# Fitting a helical minibinder to a TF-B3 domain

The chemical problem at this site was to cover greasy side chains and bare glycine backbone while accommodating the charged groups around them. The target was a TF-B3 domain-containing protein from Amborella trichopoda, and the binder was an 89-residue miniprotein.

Target sequence: MGEITCTLDNSNLMLLAECACDASKDGGYFNTLKRLGARKMSHVCEKTLTNTDRDRHQNKLSLPKDFMEKHVIPFLTDDERKRITEKGKGGGLPVVAYDEAGRTWDLVFKFWDSSENYVLIKEWKNIMEANNWKHNLSLCTFRFGWNGELCFAFRSE

Starting binder: MLSFANSKENKKAEQIGKNFEKYLSRAEEAMKEYGIDDKEILKELEELKKDLEKAKKDGAKKFLKRMEKNDKKLKKVRRKLVYKAAKKQ

Predicted starting complex, target first:
């Protein structure tokens, strides 16, 4: 069902309070997303890519746990939180990632209980290779649309 | 009594419709701002607008189901639009 969750109103208030970022500071790409209807943008996470993040055989991005738990997880719906912790073949939350070129990538957002780690998988190696990301990466989450799927925006630093 | 449940569902459907219209308008405004003159995207947006107006004549249950289909179409259009907007920057 395409229902709007009750967290939409709460998230809207929290996002407005947290959206102190000046759109002009972001310089275009994040502002382009906002102009096209991106809402509920999180704080920007600065991530230093590790050797494991760059390893195409691992094919995963580790997301900083403290950042995710403070700025992302509280704003997920209950269903979304269940999906990222769900084990097995159907586990994980499908998300759309946008790169600076405006290309879209299908990723899966998961929490791995064994390592207590948040990760993005599936097309991670593809987006990383397409962008030749090496050292540092900025990312945030946001939502499009009235029904608002979770999205990630990536920007190289 | 019976209308209470329908009334609550009707209010939800109305709000979703308003939000969808807002996003469609925002997409058209962005196309003008970034100088995107893509007839396929404009046609897809117009079809979504027409389908939304037709769906408003349905009951709330049918409207909400149709909006799920329309949301999938909007996601595809938005992906194209973001790509074209980024190229203009």

All structures and outcomes here were computed, with no affinity measurements behind them.

Binder helix 1 lay against the target's W146 loop and the region around R35 and L36. Helix 3 ran from that same loop across the target's strands. Each candidate was made from the best design so far, the working design, and compared with it.

## Helix 3 and the target's strands

The first candidate, A86W, came out behind in the prediction. Near the end of helix 3, the alanine had touched target A101, whereas the tryptophan version had no reliable docking arrangement. The indole may have been too bulky for the space.

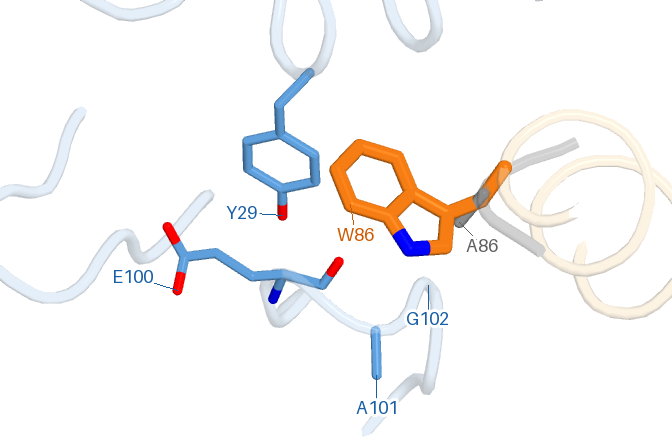
A86W beside target Y29, E100, A101 and G102, with the old side chain gray, the new one orange and target residues blue. Only one of the repeated predictions is pictured each time, with dashes for its possible hydrogen bonds; the description keeps to bonds found in a majority of the models.

R79W, in the same helix, fell far behind. The arginine had rested on target T104 and formed a salt bridge with target D106. Tryptophan could not supply that charge, and the predicted complex became uncertain.

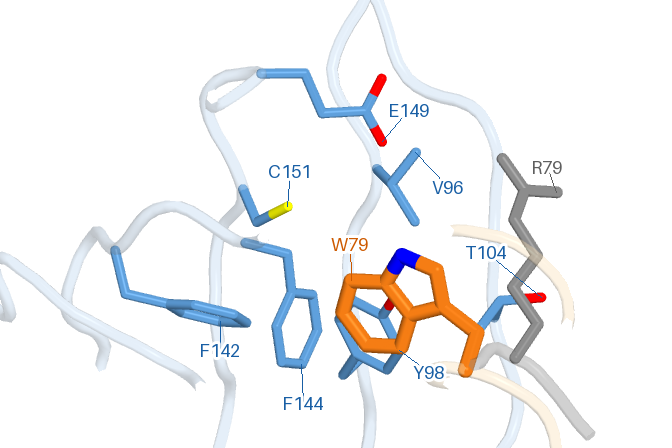
R79W laid onto the earlier design's pose, near target V96, Y98, T104 and F144.

With R79L, the prediction was also far behind, again without a dependable pose. Since neither an aromatic nor an aliphatic replacement worked, the arginine's reach and positive charge probably mattered. R79 stayed.

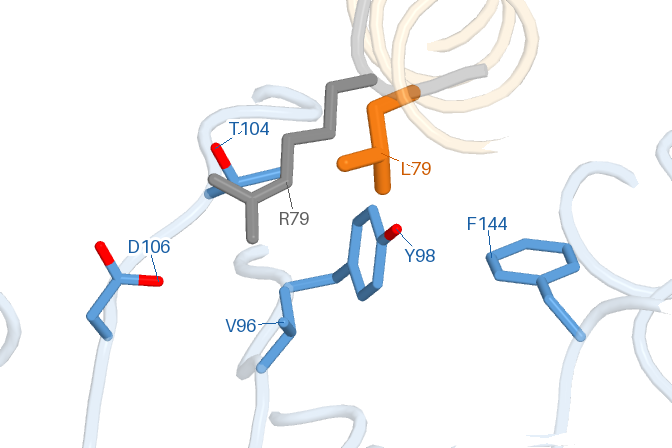
R79L laid onto the earlier design's pose, near target V96, T104 and D106.

## The W146 loop and the G102 turn

I16L, in helix 1, came out level and was not kept. Both isomers touched target W146, so moving the branch point seemed to matter little.

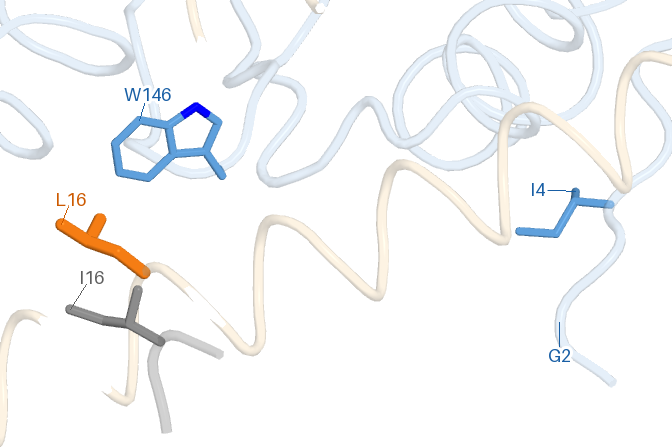
I16L with target G2, I4 and W146.

Y83M put the next candidate behind in the prediction. The helix 3 tyrosine had lain against target G102 and R103, but with methionine no placement could be trusted. A flexible, unbranched chain may have covered that surface less well.

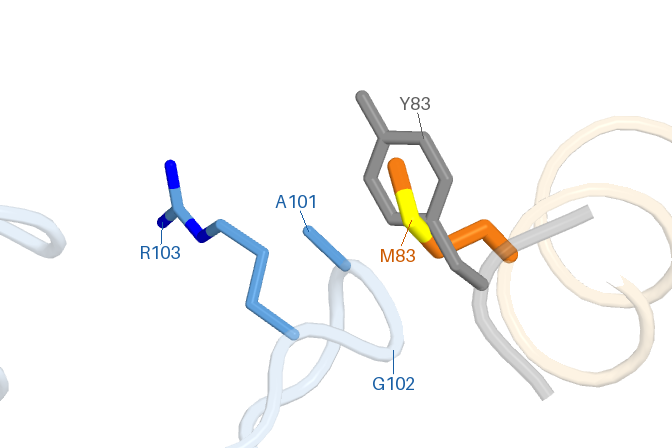
Y83M beside target A101, G102 and R103.

## The face around L36

R26I came out ahead and became the working design. In helix 1, the arginine had leaned on target R35 and G37, while isoleucine settled against L36 and G37. Trading a positive charge near another arginine for hydrocarbon against a leucine plausibly explained the gain. It came despite binder Y23 losing contact with target G37 and binder Y34 losing its hydrogen bond to target T32.

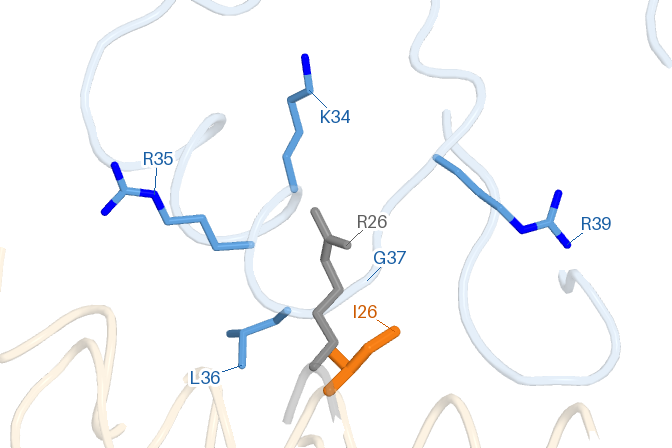
R26I beside target R35, L36, G37 and R39.

A candidate combining F20V, I26W, V82N and A86V landed far behind, with no credible pose. In helix 1, F20 had touched target W146, and I26 had covered L36 and G37. In helix 3, A86 had only grazed the target, but V82 had sat among its L33, L36, Y98, G102 and F144. Putting a polar amide in that greasy hollow was a likely cost, though no single substitution could be blamed.

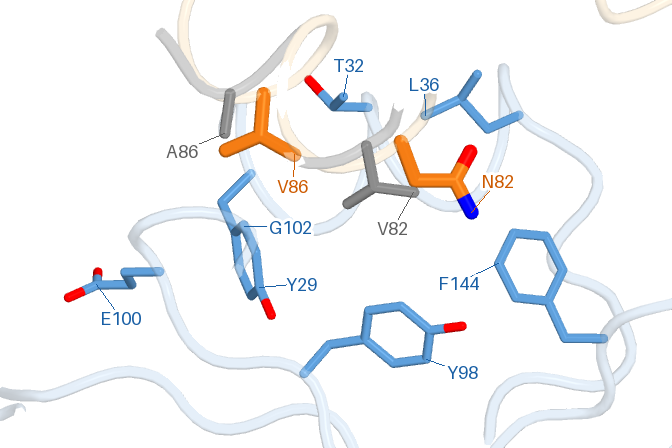
V82N and A86V laid onto the earlier design's pose, near target T32, L36, Y98 and F144.

## The two ends of helix 3

Q89Y, in the binder's tail, finished about even and was set aside. Glutamine had touched target G28 and hydrogen-bonded to T32, whereas tyrosine lay on G28 and Y29. The new aromatic contact may simply have offset the lost bond.

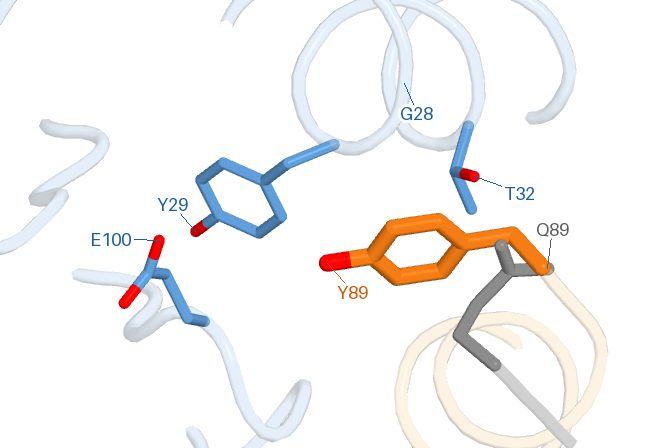
Q89Y with target G28, Y29, T32 and E100.

The prediction was level for M67V too, so methionine stayed. Early in helix 3, M67 had no consistent target contact in the working design. Valine reached target W146, and binder R79 picked up target V96, yet the added contacts brought no clear benefit.

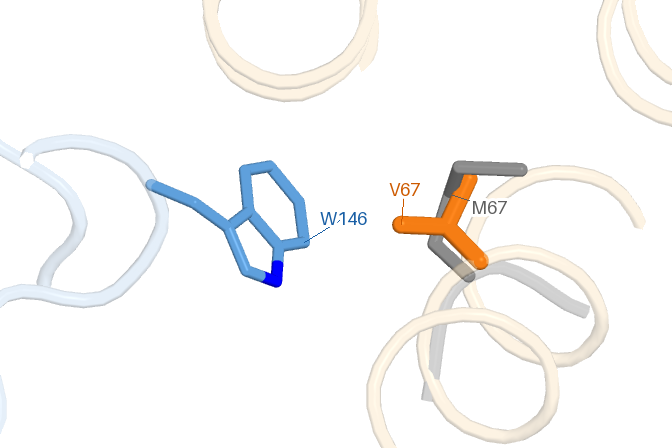
M67V near target W146, with the old binder laid onto the new pose.

A86F came out ahead and was carried forward. Alanine had only brushed target T32, E100, A101 and G102, but the phenyl ring nestled against Y29, T32, L33, A101 and G102. It apparently filled a hollow between the target's helix and turn, where the larger tryptophan may not have fitted in the starting design. Binder A85 also gained contact with target L36 as binder A30 lost it.

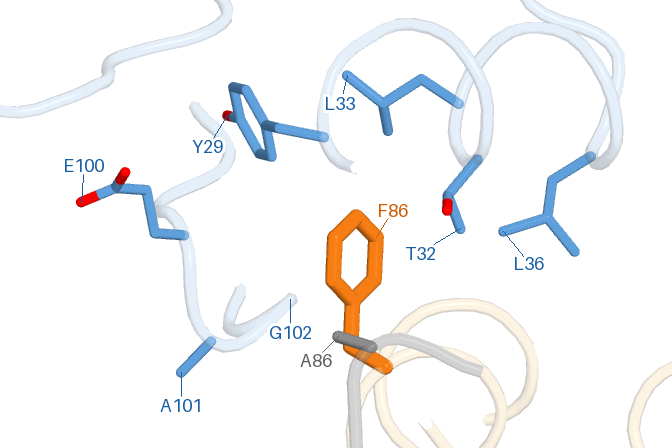
A86F among target Y29, T32, L33, A101 and G102.

## Around W146 and along both helices

Together, I16Y, N19D, K22E and E68K moved ahead in the prediction and gave the new working design. In helix 1, Y16 skimmed target W146, which I16 had no longer held steadily, and D19 touched it as asparagine had. Position 22, and position 68 in helix 3, made no lasting target contact before or after.

The clearer change was indirect: binder K75 moved from target E149 onto W146, while binder R78 gained contact with W146 and a hydrogen bond to its backbone. A more negative helix 1 might also have suited nearby target R39, but the substitutions' separate contributions were unknown.

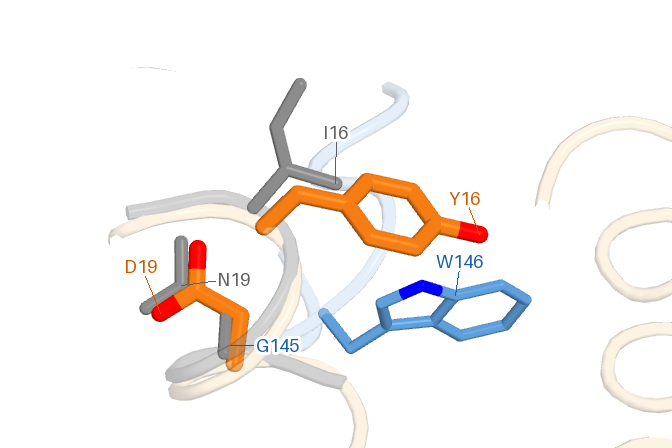
N19D and I16Y beside target G145 and W146.

E22Q, A30H, L81G and Y83F together dropped far behind, and the docking became unreliable. In helix 1, E22 had made no regular contact and A30 had only grazed target L36. In helix 3, L81 had covered L36, and Y83 had covered G102 and R103. Glycine removed a hydrophobic side chain and tends to weaken helices, making it a plausible but unproven culprit.

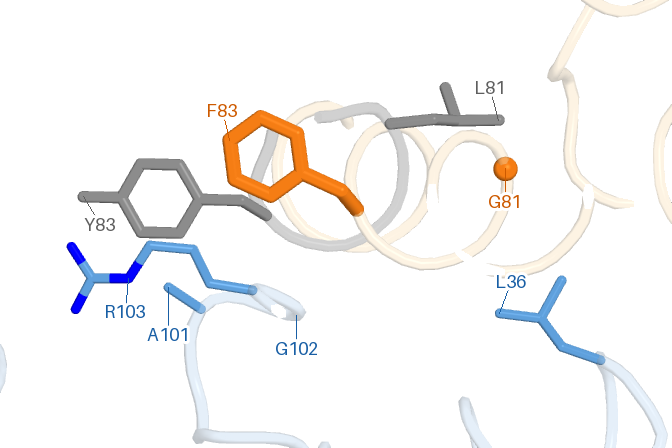
Y83F and L81G with target L36, A101, G102 and R103.

The helix 1 combination D19E, F20W, E22K and Y34K came out behind. E19 kept the contact with target W146 and added a salt bridge to R39, but K22 brought a like charge close to that arginine. W20 lost phenylalanine's hold on W146, as did binder Y23, D71 and K75, while position 34 remained marginal near target T32. Repulsion and poorer coverage of the indole may have outweighed the new ion pair.

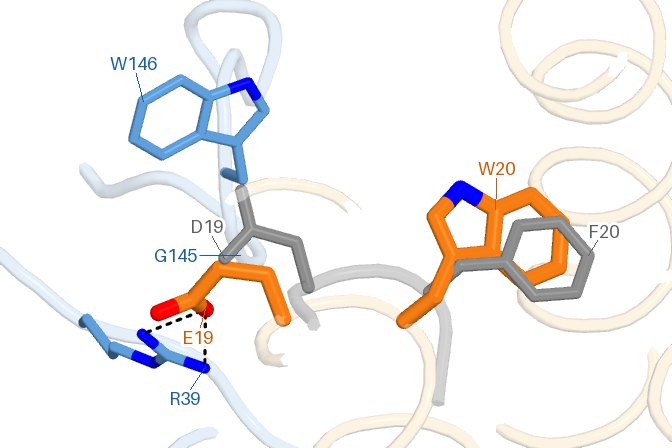
D19E and F20W with target R39, G145 and W146.

## The R35 to G37 stretch

I26Y trailed the working design in the prediction. Tyrosine kept isoleucine's contact with target G37 but gave up L36, and binder R78 lost its hydrogen bond to the W146 backbone. Like the original arginine, it missed the leucine, suggesting that a compact aliphatic group fitted best here.

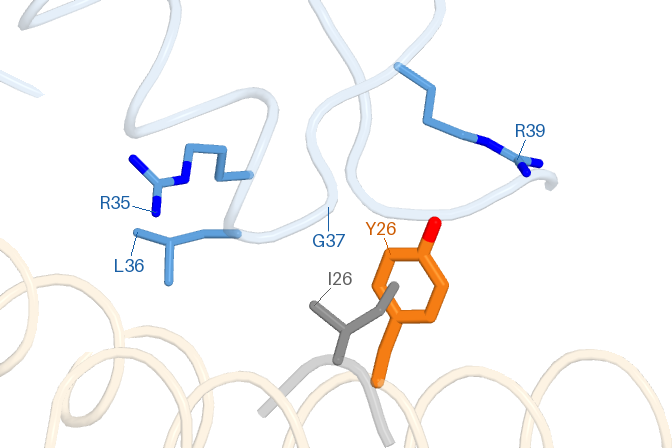
I26Y beside target R35, L36, G37 and R39.

E33D, farther along helix 1, came out level and was not adopted. The shorter acid lost the salt bridge to target R35, while binder R79 gained a hydrogen bond to target T104. Either the two balanced, or that ion pair contributed little.

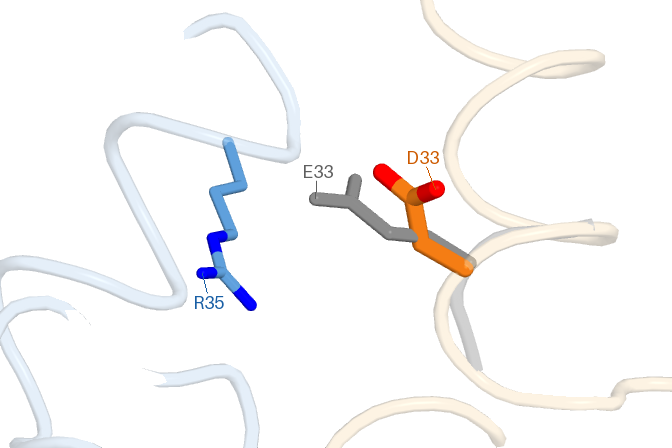
E33D near target R35.

## The aromatic contacts at G102 and W146

Y83L left the prediction about even, and tyrosine was retained. Leucine held on to target R103 but lost G102, so a ring was not essential at this helix 3 position. The contacts did not explain why leucine was tolerated when methionine, in an earlier background, had not been.

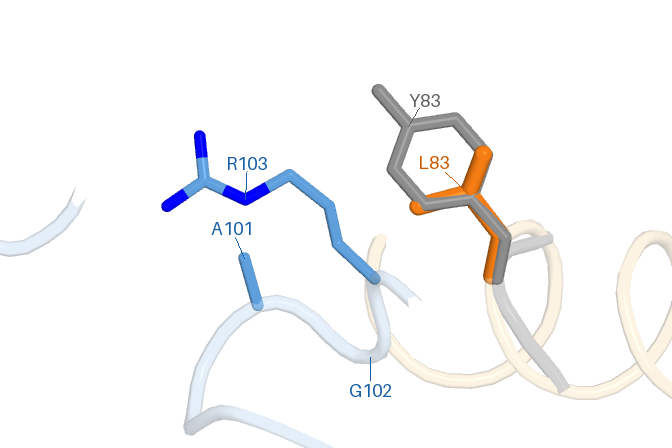
Y83L beside target A101, G102 and R103.

F20N, E22D, L74D and F86L made a candidate that came out far behind. N20 in helix 1 and D74 in helix 3 still touched target W146, but with polar groups in place of hydrocarbon, and binder D71 and K75 lost contact with it. Position 22 still made no steady contact. L86 kept target Y29, T32 and A101 while losing L33 and G102. Both hydrophobic patches probably suffered, although their shares could not be separated.

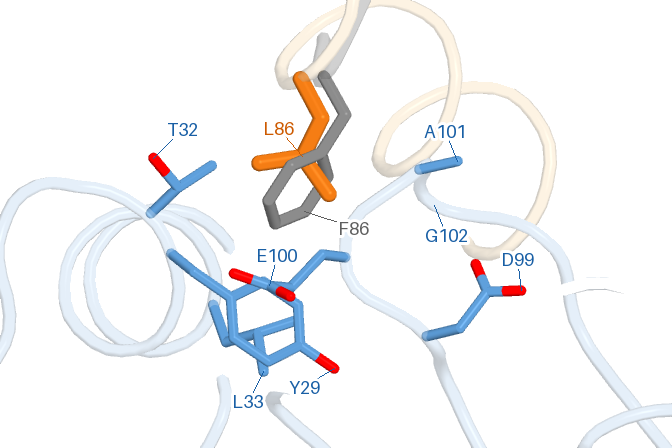
F86L among target Y29, T32, L33, A101 and G102.

F20L alone came out level and was not kept. Leucine rested on target W146 as phenylalanine had, suggesting that hydrophobicity mattered more than aromaticity. Binder Y23 and R78 lost their hydrogen bonds to the target backbone, and binder L81 left target L36, without an evident penalty.

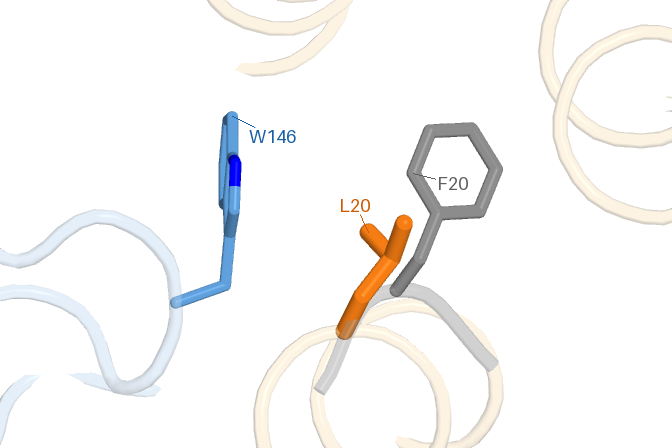
F20L against target W146.

## What the target wanted from a binder

The best design carried I16Y, N19D, K22E, R26I, E68K and A86F. It came out far ahead of the start in the prediction, with a confidently modelled interface.

Final binder: MLSFANSKENKKAEQYGKDFEEYLSIAEEAMKEYGIDDKEILKELEELKKDLEKAKKDGAKKFLKRMKKNDKKLKKVRRKLVYKAFKKQ

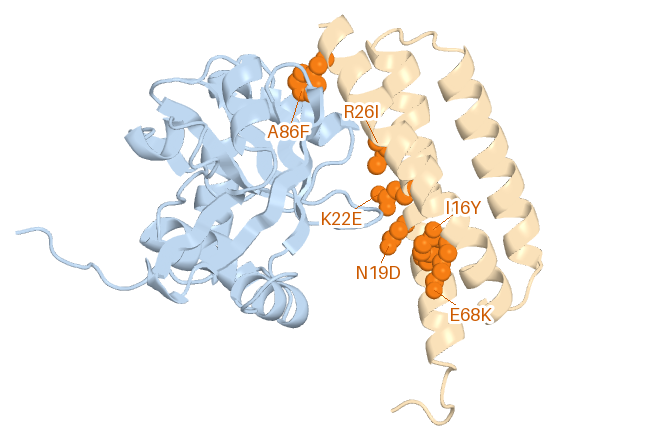
The whole final complex, with the target pale blue, the binder pale orange and side chains that differ from the start as orange spheres.

The predictions favored hydrophobic cover over two regions. Around target L36 and the adjoining hollow, that meant compact isoleucine at binder position 26 and phenylalanine at 86, supported by L81 and V82. Target W146 was enclosed by binder F20, Y23 and L74, along with D19, D71, K75 and R78. Leucine was tolerated at 20 and, beside target R103, at 83.

Among polar contacts, the strongest case was for arginine at binder position 79, paired with target D106. The salt bridge from binder E33 and the hydrogen bond from Q89 looked dispensable.

The predictions disfavored hydrophobic replacements at 79, tryptophan at 86, tyrosine at 26 and methionine at 83. Combined substitutions gave more tentative warnings against polar groups at 20, 74 and 82, glycine at 81, and a positive charge at 22 near target R39.